# Reading a nanobody interface on an acyl carrier protein

The starting design is a nanobody that sits on a mostly loop-built surface of an acyl carrier protein from Planctomycetota.

Target: MMADEIRQAVRTHLLEDVLAGEDPSNLTDDMPLRTSGIIDSMGVIRLTGFLEQRFGIRVEAHETGVENTDTVDAIVSFVESKAD

Starting nanobody: QVQLQESGGGLVQAGGSLRLSCAASGTDPSGIFNGWYRQAPGKQREWVAGIIDDGEILYADFVKGRFTISRDNAKNTVFLQMNSLKPEDTAVYYCNRIIRDGGRLFIPWGKGTQVTVSS

A model of the two together, with the target as the first chain:
């Protein structure tokens, strides 16, 4: 199962970017990211660039909505759907 | 630094109600998000409900209209009204905030309050 690798990479990105300096245990995988304001529009751009480079996937602009990016869980599922 | 304290937990029979409070103390910059979460023994903490700084309210799907989140800005307190409680709602309930301060984000958490729903 590759989901654990994806999850760890996504969590690390967030904790080094938008949540720099925050305790990793304070980021839960079902915490709203987009709807809470943790990730703004620039944060989405940086996140998608990270996902493309790290996992070799192509992310289209219409795929970056909250349904795919609002939680770590959603991001992991999205990457899994693209990585085939 | 802001400190959060939950209260209002306890033992209640199935079908009953509880009202949880999350009071903030200390220096408290406006939060951009206020959230409730719960953690049952042996399970991951899960999000329950939240209020965005503009007043928009969000619920997890399992709530199904049984819980209501609200806020009293004058008292710097966030509430979770829990109705129609089920044994599966038994958990430690935590509140948090997401605070933007000096261009940085902070996520203070409360210490939790136990909710036990007996059948």
């Amino acid at each position: 199962m590759m989901a654990d690798e994806i999850r760890q990479a996504v969590r690390t990105h967030l904790l080094e970017d938008v949540l720099a300096g925050e305790d990793p245990s304070n980021l839960t995988d079902d915490m709203p990211l987009r709807t809470s304001g943790i990730i703004d529009s620039m944060g989405v751009i940086r996140l998608t660039g990270f996902l493309e480079q790290r996992f070799g996937i192509r992310v289209e602009a219409h795929e970056t909505g909250v349904e795919n990016t609002d939680t770590v869980d959603a991001i992991v599922s999205f990457v899994e759907s693209k990585a085939d | 630094q802001v400190q959060l304290q939950e209260s209002g937990g306890g033992l209640v029979q199935a079908g009953g109600s509880l009202r949880l409070s999350c009071a903030a103390s200390g220096t408290d910059p406006s939060g951009i998000f206020n959230g409730w979460y719960r953690q049952a023994p042996g399970k991951q903490r899960e999000w329950v409900a939240g209020i965005i700084d503009d007043g928009e309210i969000l619920y997890a799907d399992f709530v199904k209209g049984r819980f209501t989140i609200s806020r009293d800005n004058a008292k710097n307190t966030v509430f979770l009204q829990m109705n129609s409680l089920k044994p599966e709602d038994t958990a430690v309930y935590y509140c948090n905030r997401i605070i933007r301060d000096g261009g940085r984000l902070f996520i203070p958490w409360g210490k939790g309050t136990q909710v036990t729903v007996s059948s």

Positions run sequentially along each chain, without antibody numbering. The nanobody's framework residues Y37, W47 and W109 cover the target's N26 to P32 stretch. Its CDR1 and CDR2 loops meet target P32 and T35 to G37, while CDR3 reaches L19, E22, M31 and I38. Nothing here was measured: all structures and effects on binding are a model's predictions.

## I to K at position 32

The nanobody's I32, in CDR1, rests against target G37. What happens when it becomes K?

Computed binding goes up sharply, making this the current lead. K32 only grazes target S36 and G37, while binder R45 gains a hydrogen bond to target N26 and some CDR3 contacts disappear. Lysine may suit a partly exposed spot, though its own contacts do not explain the gain.

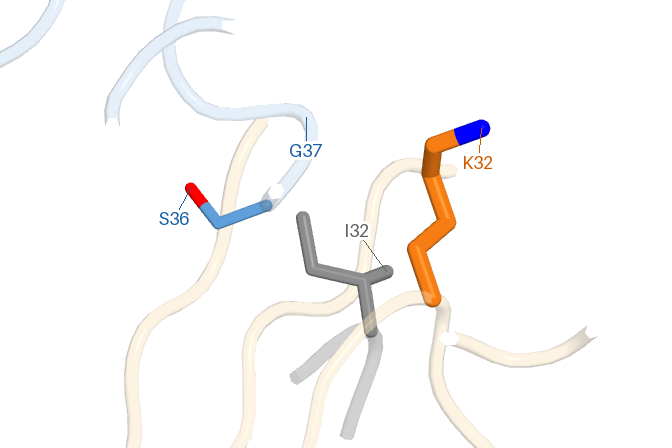
I to K at position 32 near target S36 and G37, with the old side chain gray, the new one orange and target residues blue. The close-ups each come from a single predicted structure, whose polar contacts are dashed; some don't hold up in repeat predictions, and the text doesn't count them.

## F to R at position 106

The binder's F106, in CDR3, has no consistent contact with the target. How does R fare here?

The substitution is expected to hurt and is dropped. R106 hydrogen-bonds to the backbone of target A20, but the pose shifts and binder R45 loses its bond to target N26. The rearrangement may cost more than the new bond returns.

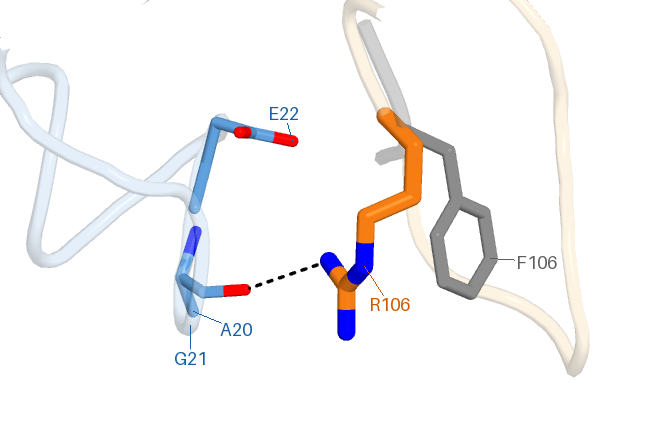
F to R at position 106 near target A20, G21 and E22, with the old binder laid onto the new pose.

## F to Y at position 33

In CDR1, F33 lies against target P32 and S36. What does adding a hydroxyl do?

The variant is expected to be a much weaker binder. Y33 keeps S36 but loses P32, and binder R45 lets go of target N26 and T28. The hydroxyl may be awkward to accommodate here.

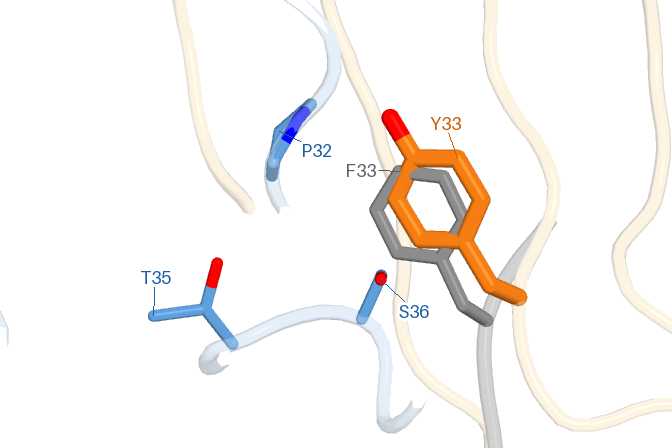
F to Y at position 33, with target P32, T35 and S36.

## R to K at position 100

CDR3's R100 forms a salt bridge with target D40 and hydrogen-bonds to the backbone of G37 and I38. How does K compare?

It is expected to reduce affinity. K100 retains the salt bridge but loses the backbone bonds. Arginine's broad guanidinium group can probably serve these partners together, as lysine's single amine cannot.

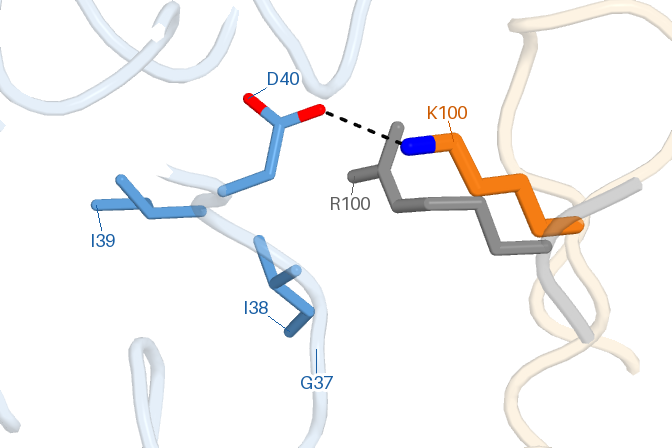
R to K at position 100, with target G37, I38, I39 and D40.

## N to H at position 96

N96, at the base of CDR3, just brushes target M31. What follows from putting H there?

Computed binding falls steeply, and the complex has no reliable pose. The ring may be too bulky for this position.

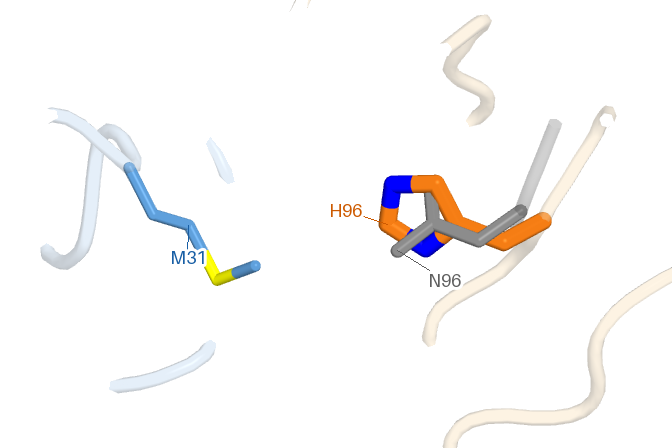
N to H at position 96, with target M31.

## N to L at position 96

The current lead still has N96 in faint contact with target M31. What about nonpolar L?

This is expected to hurt badly, again leaving the pose uncertain. Although leucine could in principle pair well with methionine, asparagine's compact polar group may be needed to support the loop.

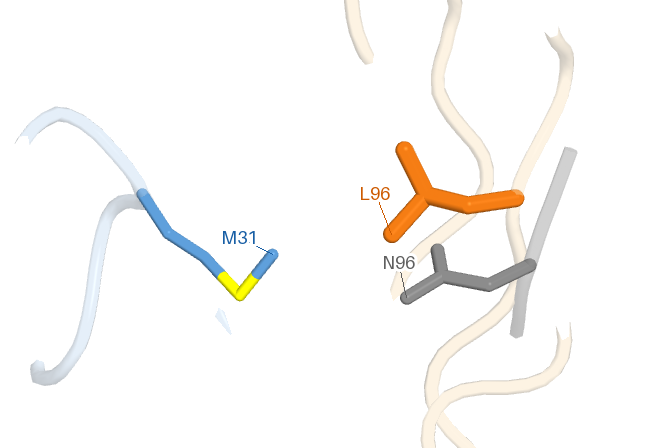
N to L at position 96, with target M31.

## I to L at position 98

CDR3's I98 presses against target S36 and I38. What is the effect of its isomer, L?

A large drop in affinity is expected, and no dependable pose emerges. Leucine branches farther from the backbone, which may put bulk where there is little room.

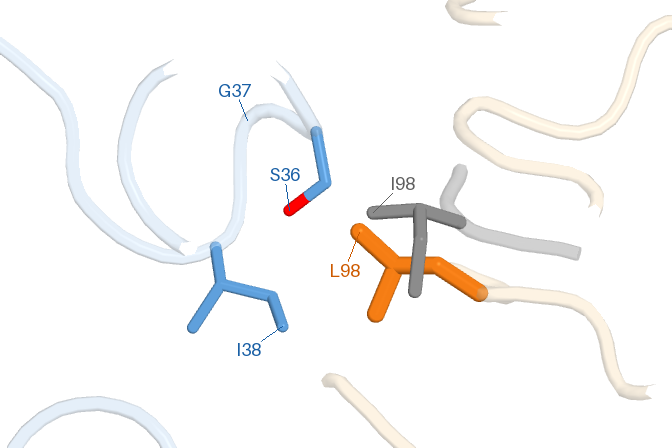
I to L at position 98, with target S36, G37 and I38.

## I to V at position 98

The same I98, touching target S36 and I38, now becomes V. Which way does the prediction move?

The substitution is expected to enhance affinity greatly, and V98 joins K32 in the current lead. It keeps both target partners. Valine preserves isoleucine's branching next to the backbone with one carbon less, which plausibly eases a tight fit.

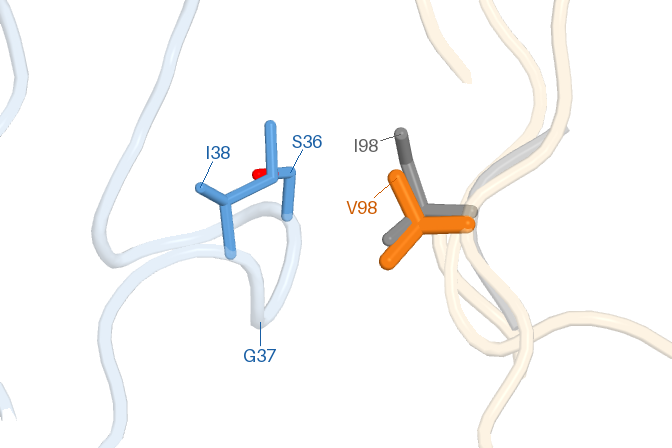
I to V at position 98, with target S36, G37 and I38.

## I to Y at position 52

In the current lead, CDR2's I52 only skims target T35. What does the larger Y do?

Computed binding goes down sharply, and the nanobody cannot be placed with confidence. An aromatic ring may crowd this edge of the interface.

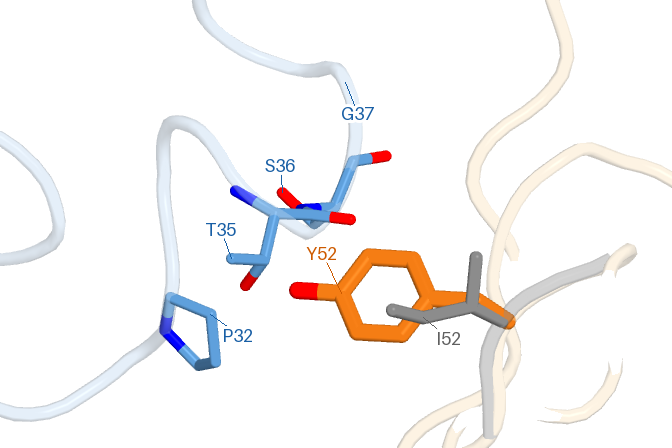
Y in place of I at position 52, laid onto the earlier pose near target P32, T35, S36 and G37.

## N to I at position 96

This round returns to binder N96, which lightly touches target M31. How does I perform?

It is expected to give a far weaker binder. I96 still only grazes M31, and although binder Y37 gains a hydrogen bond to target T28, R45 loses its bond to N26. With H and L also unfavorable, asparagine's role may be to shape the binder rather than grip the target.

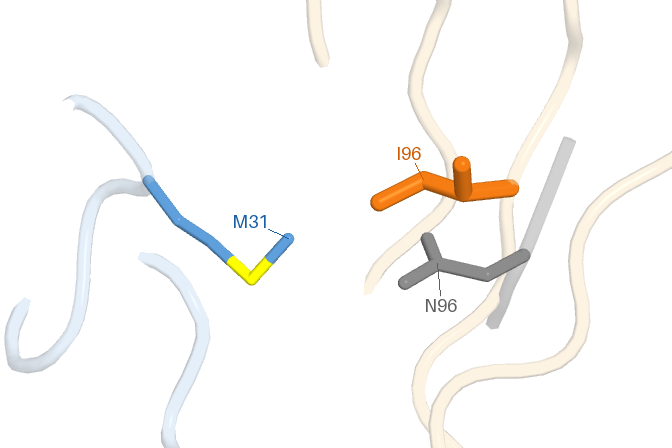
N to I at position 96, with target M31.

## L to M at position 105

CDR3's L105 leans on target I38. What changes with the more flexible M?

The substitution is expected to hurt considerably. M105 keeps I38 and adds a backbone-to-backbone hydrogen bond with target V18, but binder F33 loses target P32 and R45 loses N26. Leucine's shape may seat the whole interface better.

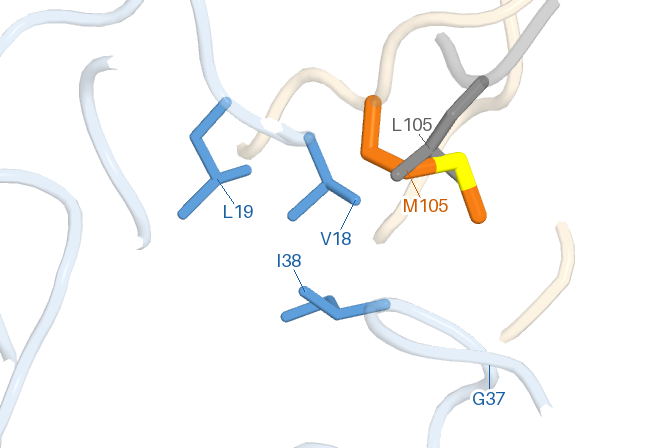
L to M at position 105, with target V18, L19, G37 and I38.

## I to H at position 107

The binder's I107, also in CDR3, sits against target I38. What comes of replacing it with H?

Computed binding plunges, with no trustworthy pose. A polar ring is probably a poor partner for the hydrocarbon side chain of I38.

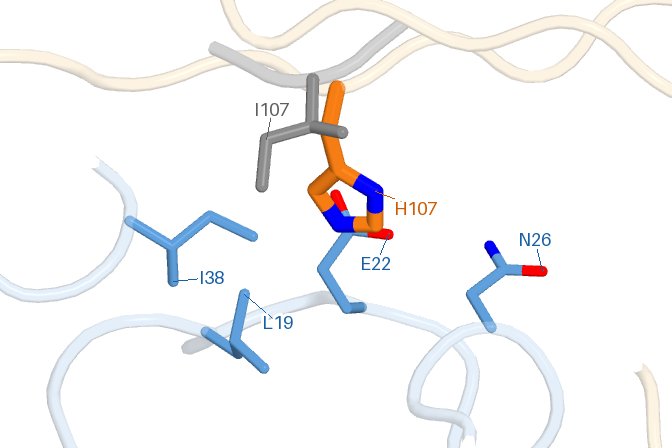
H in place of I at position 107, laid onto the earlier pose near target L19, E22, N26 and I38.

## L to I at position 105

Binder L105 remains in contact with target I38. How does moving its branch point, to give I, play out?

It is expected to reduce affinity greatly. I105 contacts target L19 instead of I38, and binder V98 loses target S36. Together with the methionine result, this suggests that shape matters here beyond hydrophobicity.

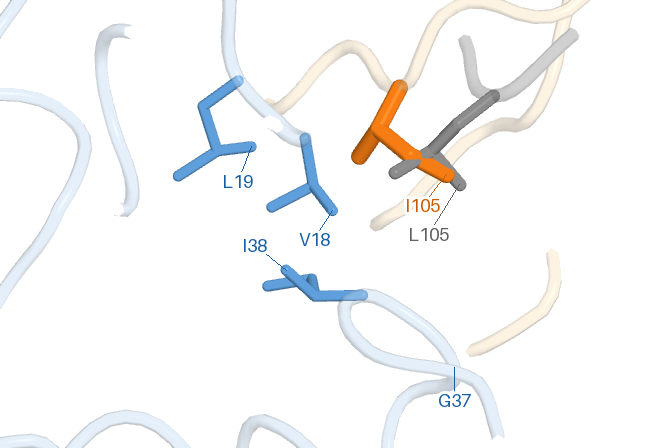
L to I at position 105, with target V18, L19, G37 and I38.

## L to Q at position 58

L58, in CDR2, makes glancing contact with target P32 and T35. What does polar Q bring?

The variant is expected to bind much more weakly. Q58 lies against T35 and hydrogen-bonds to it, but the pose shifts, separating binder R45 from target N26 and loosening W47's contact with D30. The local gain seems to come at the framework's expense.

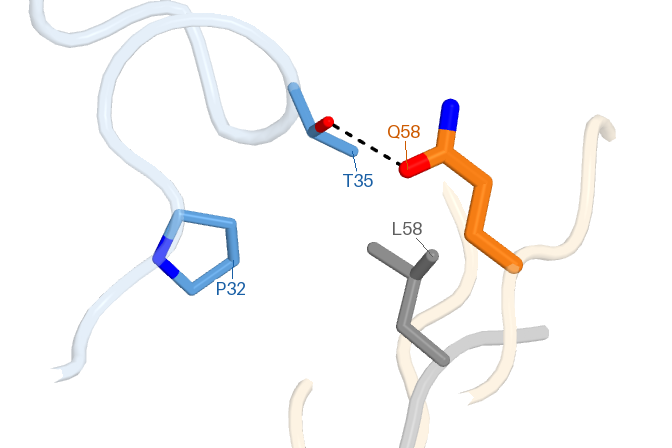
L to Q at position 58, with target P32 and T35.

## F to Y at position 33, with V98 present

Binder F33 still rests on target P32 and S36. How does Y fare in this background?

Again, computed binding goes down steeply. Y33 keeps both partners this time, so losing P32 cannot be the whole explanation. Binder Y37 loses target M31 and R45 loses N26, suggesting that the hydroxyl disturbs how the framework sits.

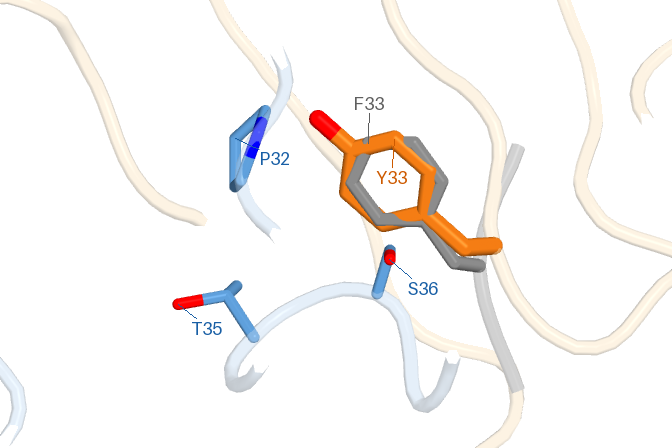
F to Y at position 33 in the V98 background, with target P32, T35 and S36.

## F to G at position 33

What happens if F33, the binder's ring against target P32 and S36, is cut back to G?

Removing it is expected to hurt severely. G33 scarcely reaches S36, and the nanobody adopts a different pose. The plain phenyl ring probably helps fix the binder's orientation.

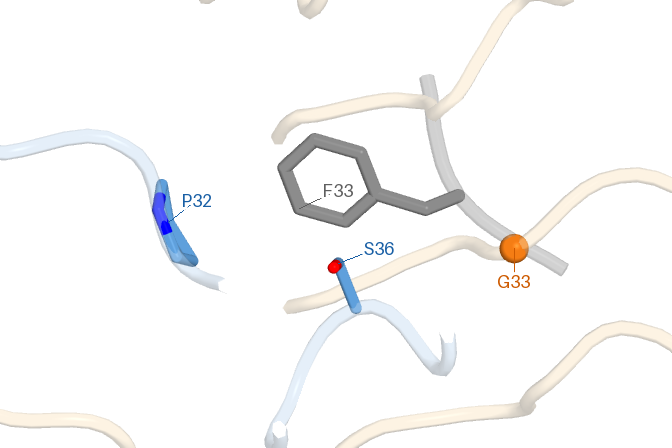
F to G at position 33, with target P32 and S36.

## I to T at position 52

Binder I52 is still only in light contact with target T35. What does the smaller, polar T do?

The substitution is expected to help and enters the current lead. T52 likewise just brushes T35, but binder L58 now settles against that residue. Less bulk at 52 may allow a closer approach, consistent with the tyrosine result.

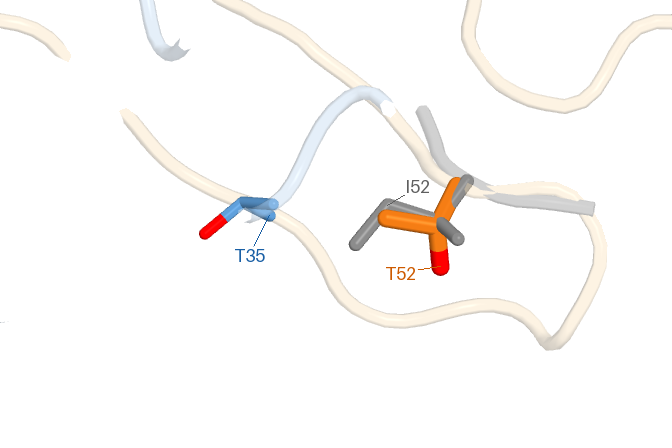
I to T at position 52, with target T35.

## What this target wants from a binder

The best design overall carries I to K at position 32, I to T at position 52 and I to V at position 98. It is expected to be a much stronger binder than the start, and its interface is predicted with confidence.

Final nanobody: QVQLQESGGGLVQAGGSLRLSCAASGTDPSGKFNGWYRQAPGKQREWVAGITDDGEILYADFVKGRFTISRDNAKNTVFLQMNSLKPEDTAVYYCNRVIRDGGRLFIPWGKGTQVTVSS

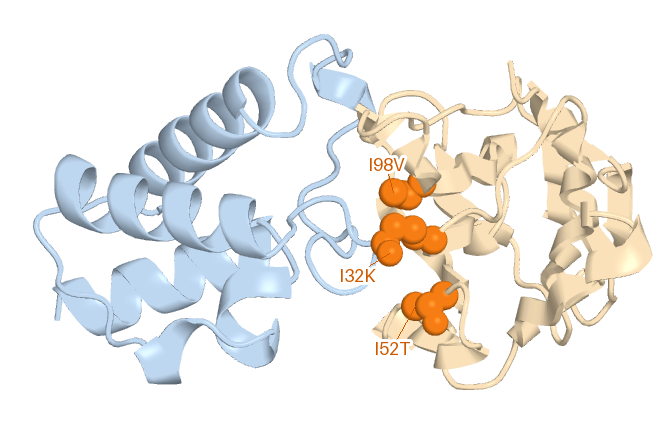
The final complex, with the target pale blue, the binder pale orange and the substituted side chains as orange spheres.

The predictions favor closely fitted nonpolar side chains on the binder: F33 against target P32 and S36, L58 against T35, and V98, L105 and I107 around I38. They prefer R at binder position 100, where it pairs with target D40 and the G37 backbone. At the binder's lightly touching positions, they favor polar K32, T52 and N96.

The framework, never varied here, supplies the rest. Its Y37 and W47 cover target M31, W47 also meets D30 and P32, and R45 and W109 engage N26. Binder E46 remains near the like-charged target D30.

The predictions argue against extra bulk at binder positions 33, 52 and 96, losing the ring at 33, leucine at 98, nonpolar replacements at 96, reshaping L105 and a polar ring at 107. They also disfavor new hydrogen bonds that come with a loss of established contacts, as at positions 58, 105 and 106.